The binder covered a patch of a bacterial antibiotic biosynthesis monooxygenase where a helix, largely charged on this face, runs through a proline-containing loop into a strand. The binder was a nanobody of 126 residues, numbered here, like the target, sequentially along the chain.

Target sequence: MTIKTISETVNLQDQPAYIIKMRAKSGNGDKLFKLATIGMEKSGASDRFIILREDDDPDVLWNVEVFRSAEAKEGYETSALADELRDEIIDLLAEPPMRIAVHPYSALPLNQSVN

Starting nanobody: QVQLVESGGGLVQPGGSLRLSCVASGFTVSSSSMYTMGWFRQAPGKEREGLSRIWVYRRSWTSYSDSVKGRFTISRDNAKNTVYLQMNSLKPEDTAVYYCARTDELTSNWDSYKYWGQGTQVTVSS

This is the structural model for those sequences.
């Protein structure tokens, strides 16, 4: 039996997250974005996931992904899906990806946008 | 558990060469097929300095600090779970304890390395 206080879904500061930057080989940005979108849609591991394209360079992708929990993150990272996507994405990159482990500090309401 | 063991240090004359090895043992982290190995050094009374790193997975990228670029080469042998540092044109200033390290983060930050070897001494002297 647990206490339901502020929000069971909003222990936001305890949720693991990544900030990722990837630079595709010249002209391969659209394919990189398609693969990243497939990974996002099939993952099932995240509460928040946003894929961003740099205004000045269509081959550069950023994403921010907030996992539901440490367990969900581990489950995705060890999955066959993640392995296959990683291999395909790596072949498209012009340079090593950047990935920073973070935890969210605060965010505007997400799941409460409906009246 | 991941363990890193350096070897190949020793005494060498200026202008000489030395090849360091870093053998990883323990289970391979299956939750990520991507990680980075690096070589560092620390001379007495100085801060530890990053020298070179290799992103390790299906494809490898390497980078070097300006102080060793062109003289040192990082490489790997996946079959032996080993990363190497080939050091050429050695100078007395290269005298230090050399460390192998690993991070599971993919960042340019030298401060992200989590697993460290015990180090191997390299002395460049006449």
């Amino acid at each position: 039996m647990t206490i339901k206080t502020i929000s069971e879904t909003v222990n936001l500061q305890d949720q693991p997250a990544y900030i990722i930057k990837m630079r595709a080989k010249s002209g391969n940005g659209d394919k990189l974005f398609k693969l990243a979108t497939i990974g996002m849609e099939k993952s099932g591991a995240s509460d928040r996931f946003i894929i961003l394209r740099e205004d000045d360079d269509p081959d550069v992708l950023w994403n921010v992904e907030v996992f539901r929990s440490a367990e969900a993150k581990e489950g995705y990272e060890t999955s066959a899906l993640a392995d296959e996507l990683r291999d395909e994405i790596i072949d498209l990159l012009a340079e090593p990806p950047m990935r920073i482990a973070v935890h969210p500090y605060s965010a505007l309401p997400l799941n409460q946008s409906v009246n | 558990q991941v363990q890193l063991v350096e070897s190949g240090g020793g005494l060498v004359q200026p202008g000489g060469s030395l090849r360091l090895s870093c053998v990883a043992s323990g289970f391979t982290v299956s939750s990520s097929s991507m990680y980075t190995m690096g070589w560092f050094r620390q001379a007495p009374g100085k801060e530890r300095e990053g020298l070179s790193r290799i992103w390790v997975y299906r494809r490898s990228w390497t980078s070097y600090s300006d102080s060793v670029k062109g003289r040192f080469t990082i490489s790997r042998d996946n079959a032996k779970n080993t990363v190497y540092l080939q050091m050429n044109s050695l100078k007395p200033e290269d005298t230090a304890v050399y460390y192998c390290a690993r991070t599971d983060e993919l960042t340019s930050n030298w401060d992200s390395y989590k697993y460290w070897g015990q180090g191997t001494q390299v002395t460049v002297s006449s």

All structures and changes in binding were computed, and none was checked by measurement.

In the starting model, the nanobody's CDR1 loop touched the target helix at Arg86, CDR2 spanned the helix and loop from Asp87 to Pro97, and CDR3 met the strand around Arg99. Each variant was built on the current lead, the best design up to that point.

## Arg59→Lys

When Arg59→Lys was introduced, predicted binding held steady. In CDR2, lysine still rested against the target's Ile90 and near its positively charged Lys25, but lost arginine's salt bridge to Asp91. That bridge apparently added little. The starting design remained the current lead.

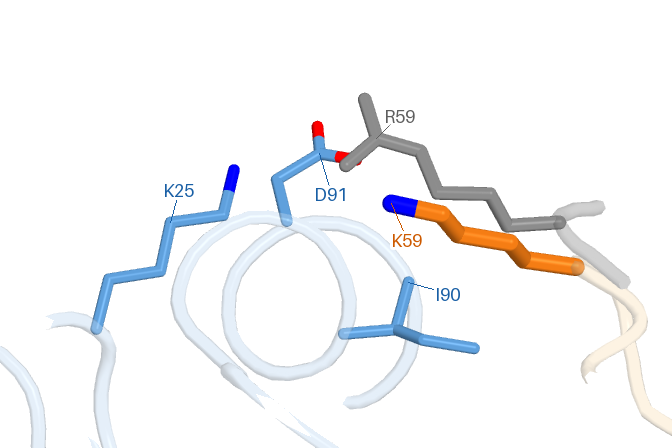
Arg59→Lys, with the old side chain in gray, the new one in orange, and target residues Lys25, Ile90 and Asp91 in blue. Each close-up shows one of several predicted models, with close polar atoms joined by dashes; the text counts only contacts that most of the models share.

## Met34→Tyr, Arg59→Gly and Trp61→Tyr

The computed effect of Met34→Tyr, Arg59→Gly and Trp61→Tyr was unfavorable for binding. The original residues had touched the target's Arg86 and the stretch from Ile90 to Pro97. The variant could not be placed reliably on the target, and no single substitution could be blamed.

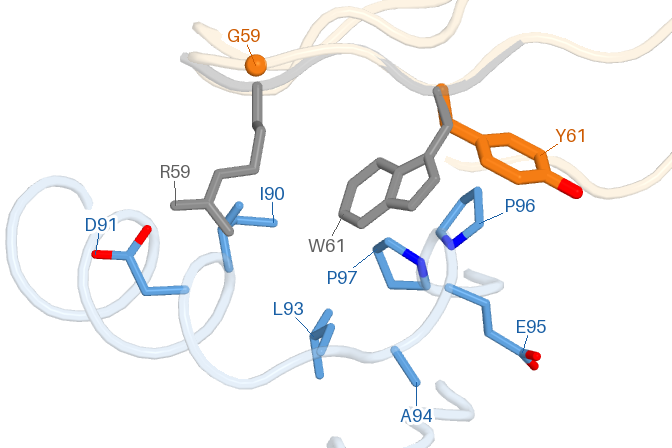
Trp61→Tyr and Arg59→Gly, overlaid on the earlier design's pose, with target residues including Ile90, Asp91 and Pro96.

## Ser112→Ala

Ser112→Ala was predicted to leave the nanobody binding more tightly. Neither residue at this CDR3 position made a lasting contact with the target, so the contacts did not explain the gain. This variant became the current lead.

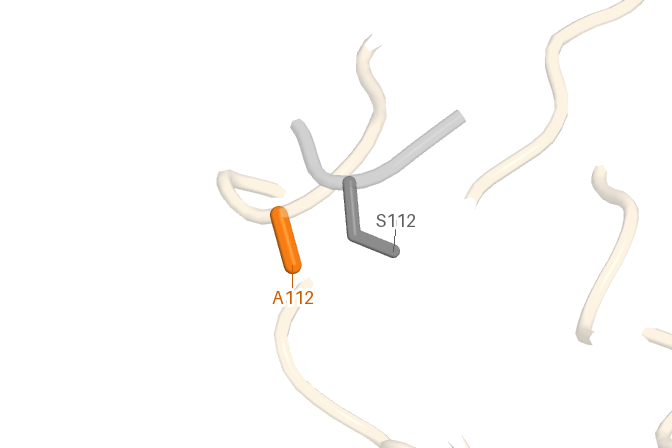
Ser112→Ala, with no target residue near enough to draw.

## Trp61→Leu

For the Trp61→Leu variant, modelled binding was far weaker than that of the current lead. The CDR2 tryptophan had lain across the target's Ile90, Glu95, Pro96 and Pro97, whereas leucine gave no dependable model of the complex. Aromatic rings stack well against proline, and leucine probably could not replace that broad, flat surface.

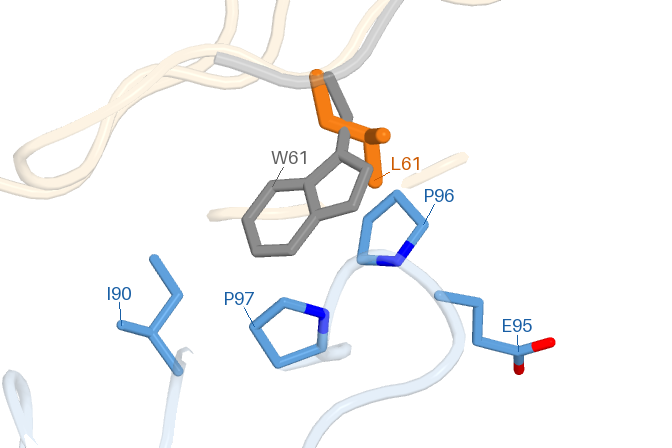
Trp61→Leu, overlaid on the earlier design's pose, with target residues Ile90, Glu95, Pro96 and Pro97.

## Ser32→Gly, Tyr57→Phe and Glu105→Asp

Introducing Ser32→Gly, Tyr57→Phe and Glu105→Asp gave much tighter predicted binding, and all three were carried forward. In CDR1, Gly32 grazed the target's Glu77 and Arg86, where serine had made no stable contact. In CDR2, Phe57 stayed against the target's Ile90 but traded Arg86 for Pro97.

In CDR3, Asp105 kept glutamate's contact with the target's Ile100 and added a hydrogen bond to the backbone of Ala101. The binder's Met34 also gained a backbone hydrogen bond to the target's Arg99. This variant alone could not apportion the credit.

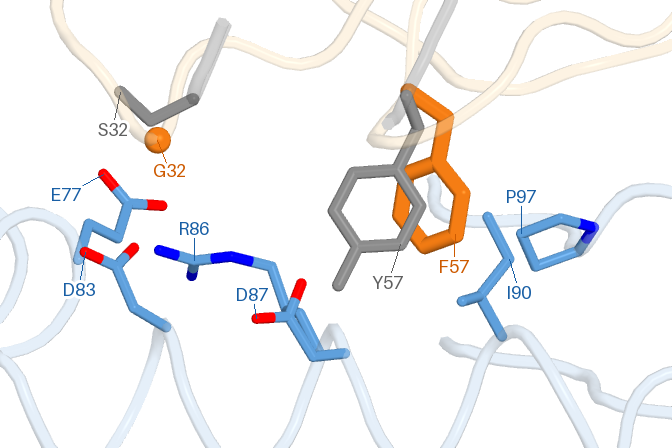
Tyr57→Phe and Ser32→Gly, with target residues including Glu77, Arg86, Ile90 and Pro97.

## Gly32→Asp, Met34→Asn and Leu106→Asp

Together, Gly32→Asp, Met34→Asn and Leu106→Asp were strongly unfavorable for predicted binding. Met34 in CDR1 had leaned on the target's Arg86 and Arg99, and Leu106 in CDR3 on Pro97, Met98 and Arg99. No trustworthy arrangement emerged for the variant. Replacing hydrophobic side chains with polar ones may have been costly, though the substitutions were not separated.

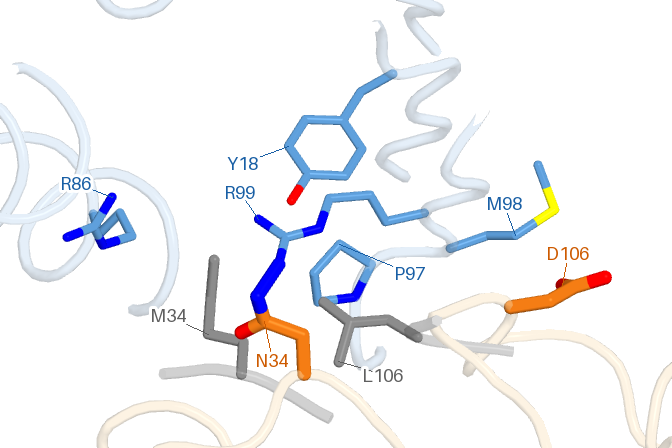
Leu106→Asp and Met34→Asn, with target residues Tyr18, Arg86, Pro97, Met98 and Arg99.

## Asp105→Glu

Asp105→Glu was expected to leave the nanobody binding less tightly. Glutamate still touched the target's Ile100 but lost the hydrogen bond to the Ala101 backbone. Aspartate, one methylene shorter, seemed to position its carboxylate better, and it stayed in the current lead.

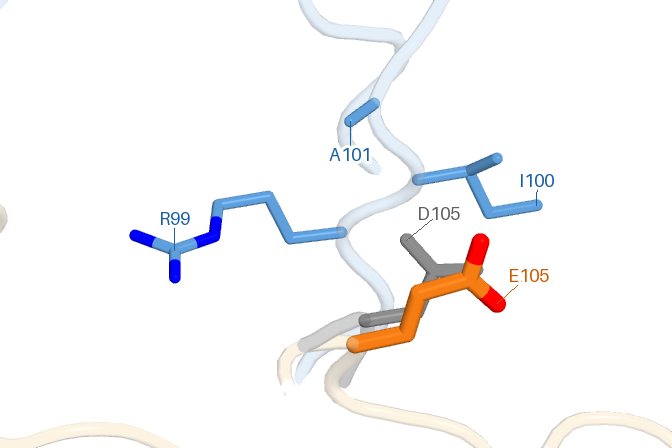
Asp105→Glu beside target residues Arg99, Ile100 and Ala101.

## Ser30→Ile, Ser31→Tyr and Asp104→Asn

For the variant with Ser30→Ile, Ser31→Tyr and Asp104→Asn, computed binding was on par with the current lead. In CDR1, position 30 swapped a faint contact with the target's Thr78 for packing against Glu74, while position 31 lost its light touch on Asp83. In CDR3, Asn104 only brushed the target's Arg99, where aspartate had made a backbone hydrogen bond. These changes may have been minor or may have cancelled out, and none was kept.

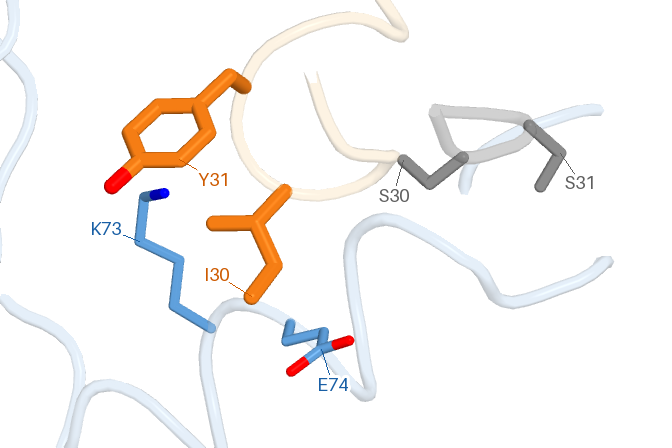
Ser30→Ile and Ser31→Tyr, with the old binder overlaid on the new pose, near target residues Lys73 and Glu74.

## Gly32→Ala, Arg58→Gly and Leu106→Val

With Gly32→Ala, Arg58→Gly and Leu106→Val in place, modelled binding was much looser. Arg58 in CDR2 had formed salt bridges with Asp83 and Asp87 on the target helix, while glycine merely skimmed Arg86 and Ile90. Val106 kept the backbone hydrogen bond to the target's Arg99 but no longer reached Met98, and Ala32 had no consistent partner. Among other shifts, the binder's Met34 lost its hydrogen bond. Lost charge pairing and reduced packing were both plausible causes.

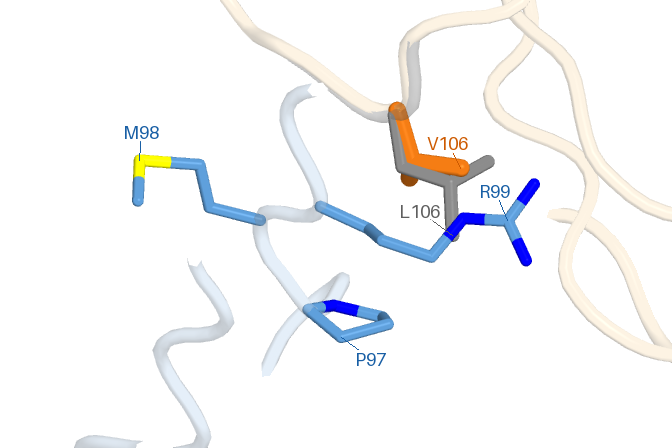
Leu106→Val with target residues Pro97, Met98 and Arg99.

## Gly32→Ser

The predicted effect of Gly32→Ser was neutral, and glycine stayed. Serine gave up glycine's slight contacts with the target's Glu77 and Arg86. Elsewhere, the binder's Ser30 gained a hydrogen bond to Glu74 as Met34 lost its bond to Arg99. This suggested that the earlier three-part gain owed little to Gly32.

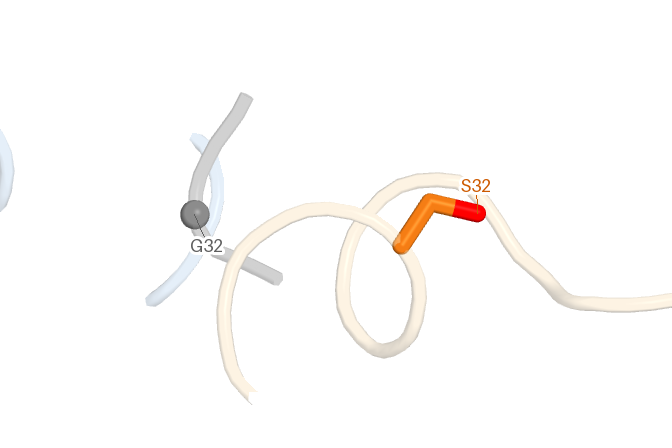
Gly32→Ser, with the old binder overlaid on the new pose and no target residue close enough to show.

## Met34→Tyr, Asp105→Glu and Tyr113→Phe

Met34→Tyr, Asp105→Glu and Tyr113→Phe were predicted to leave the nanobody binding far less tightly. Tyr34 formed a hydrogen bond to the target's Arg86, but binder positions 34 and 104 lost their backbone bonds to Arg99, and position 105 its bond to Ala101. Position 113 in CDR3 had no regular contact either way. A poorer hold on the strand was a likely cause, though only Asp105→Glu had been tested alone.

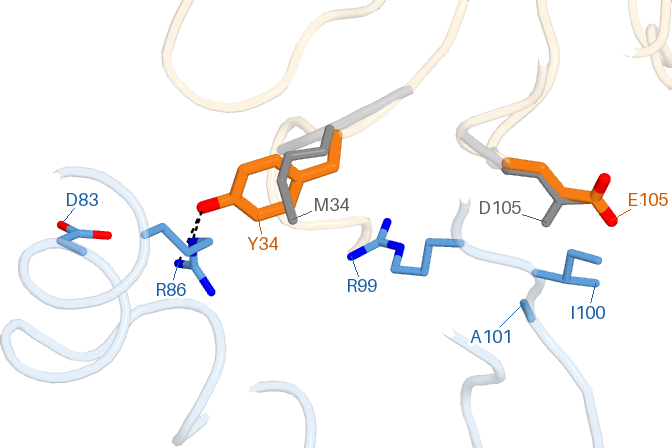
Met34→Tyr and Asp105→Glu, with target residues Asp83, Arg86, Arg99, Ile100 and Ala101.

## Phe57→Leu

The Phe57→Leu variant had stronger computed binding than the current lead, and replaced it. Leucine sat against the target's Ile90 and Pro97, as phenylalanine had, while the binder's Trp61 lost touch with Ile90 and Asp104 lost its backbone bond to Arg99. The contacts did not account for the gain, although a smaller, branched side chain may have fitted this hydrophobic spot better.

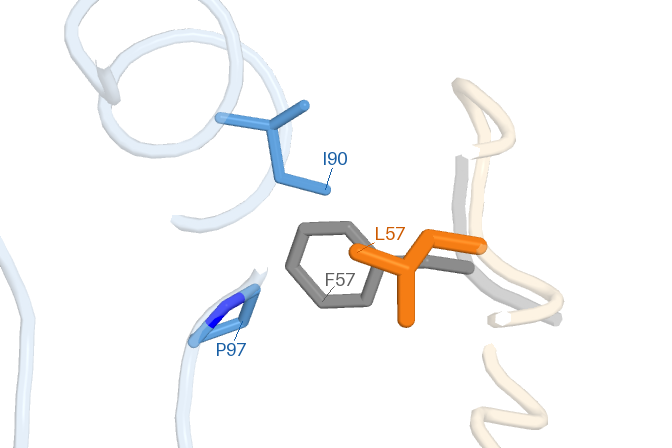
Phe57→Leu beside target residues Ile90 and Pro97.

## Leu106→Phe

Once Leu106→Phe was introduced, predicted binding became much looser. Phenylalanine kept leucine's contacts with the target's Pro97, Met98 and Arg99, including the backbone hydrogen bond, so no missing contact explained the drop. The rigid ring may simply have been a poorer shape for the site.

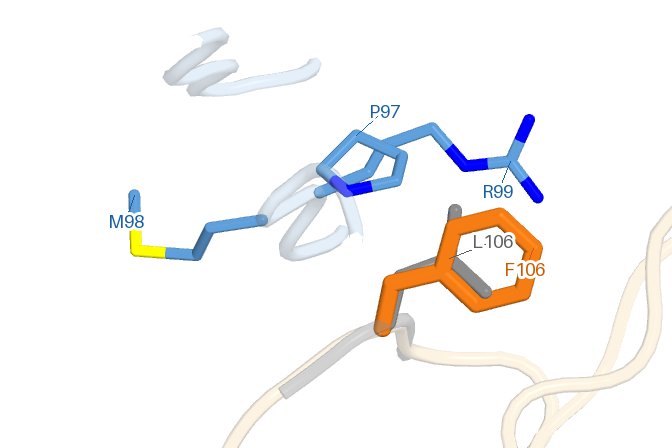
Leu106→Phe with target residues Pro97, Met98 and Arg99.

## Trp61→Ile

The modelled effect of Trp61→Ile was highly unfavorable for binding. Tryptophan had covered Leu93, Glu95, Pro96 and Pro97 of the target loop, but isoleucine reached only Pro96. As with leucine at this position, being hydrophobic was apparently not enough without the large ring system.

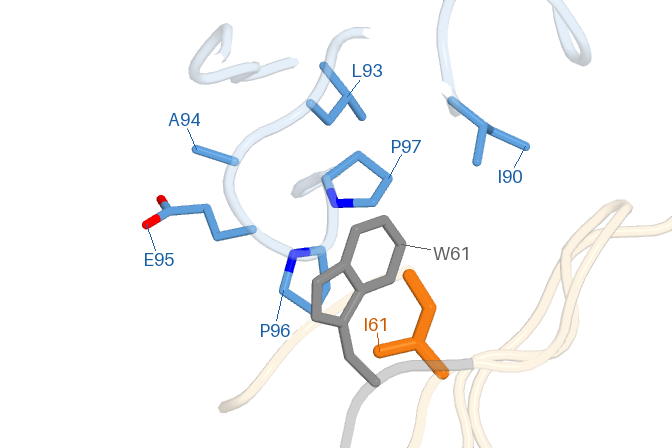
Trp61→Ile with target residues Ile90 and Leu93 through Pro97.

## Leu57→Tyr

Leu57→Tyr was expected to leave the nanobody holding the target less tightly. Tyrosine kept the target's Ile90 but met Arg86 instead of Pro97, and a restored salt bridge from the binder's Arg59 to Asp91 did not compensate. The longer, hydroxyl-tipped side chain probably suited the nonpolar surface of Ile90 and Pro97 less well.

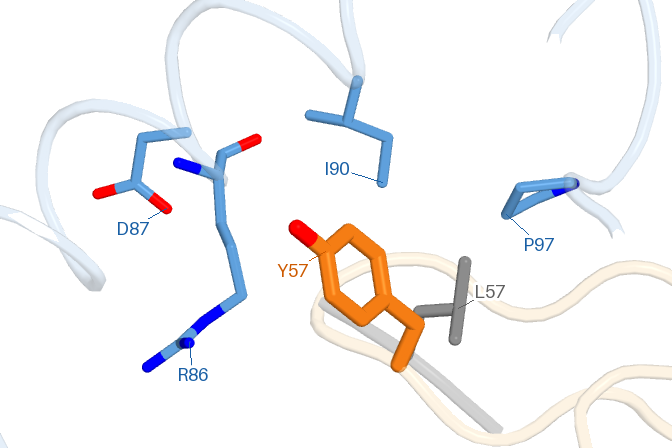
Leu57→Tyr with target residues Arg86, Asp87, Ile90 and Pro97.

## Leu106→Gly

For the Leu106→Gly variant, predicted binding was far weaker than that of the current lead, and its placement on the target was uncertain. Glycine removed the side chain that had rested on the target's Pro97, Met98 and Arg99. Its flexibility may also have unsettled the backbone pairing with Arg99.

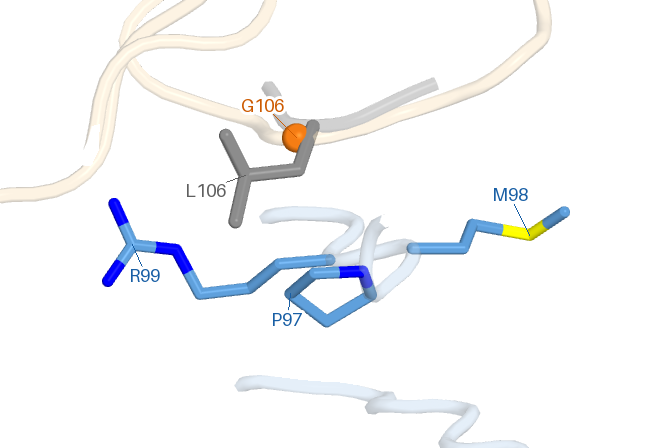
Leu106→Gly beside target residues Pro97, Met98 and Arg99.

## Arg59→Trp

Introducing Arg59→Trp gave looser computed binding. Tryptophan kept the contact with the target's Ile90 and removed the like-charge encounter with Lys25, so the contacts left the loss unexplained. Since lysine had been tolerated, this position may prefer a flexible, positively charged side chain.

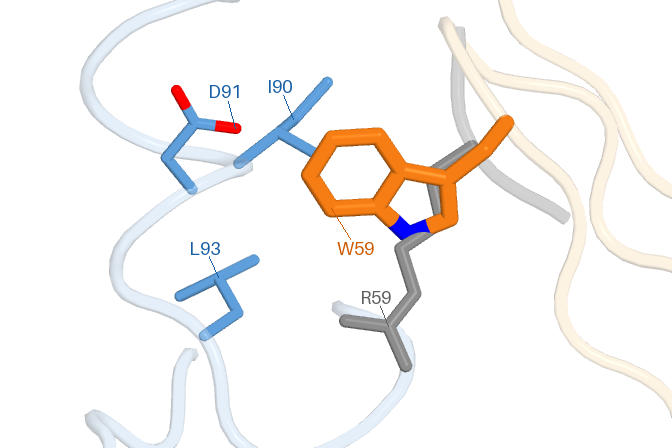
Arg59→Trp with target residues Ile90, Asp91 and Leu93.

## The final design and what the target wants

The best design overall was the Phe57→Leu variant, with far stronger predicted binding than the starting nanobody. It differed from the start by Ser32→Gly, Tyr57→Leu, Glu105→Asp and Ser112→Ala, and its interface was modelled with confidence.

Final nanobody: QVQLVESGGGLVQPGGSLRLSCVASGFTVSSGSMYTMGWFRQAPGKEREGLSRIWVLRRSWTSYSDSVKGRFTISRDNAKNTVYLQMNSLKPEDTAVYYCARTDDLTSNWDAYKYWGQGTQVTVSS

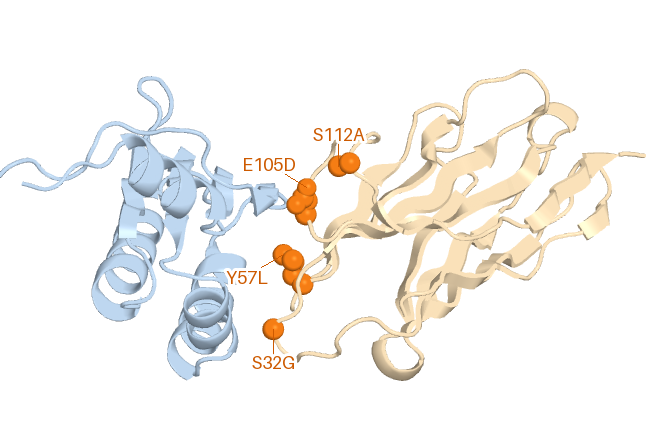
The whole final complex, with the target in pale blue, the binder in pale orange, and side chains that differ from the start as orange spheres.

The predictions favored a binder anchored by Trp61, spread over the target's proline loop, and Leu106, fitted against Pro97 to Arg99 and paired with the strand's backbone. They also favored a compact hydrophobic residue, leucine, at binder position 57 against Ile90 and Pro97, and a short aspartate at 105 to meet the Ala101 backbone. Alanine was preferred to serine at 112 for no visible reason. The binder's Met34, against Arg86 and Arg99, and Arg58, paired with Asp87, looked worth keeping, though both were changed only alongside other residues.

The choices to avoid, by the same predictions, were smaller aliphatic residues at binder position 61, phenylalanine or glycine at 106, aromatic rings at 57, glutamate at 105 and tryptophan at 59. Across this surface, side-chain size and shape appeared to matter even when charge or hydrophobic character was preserved.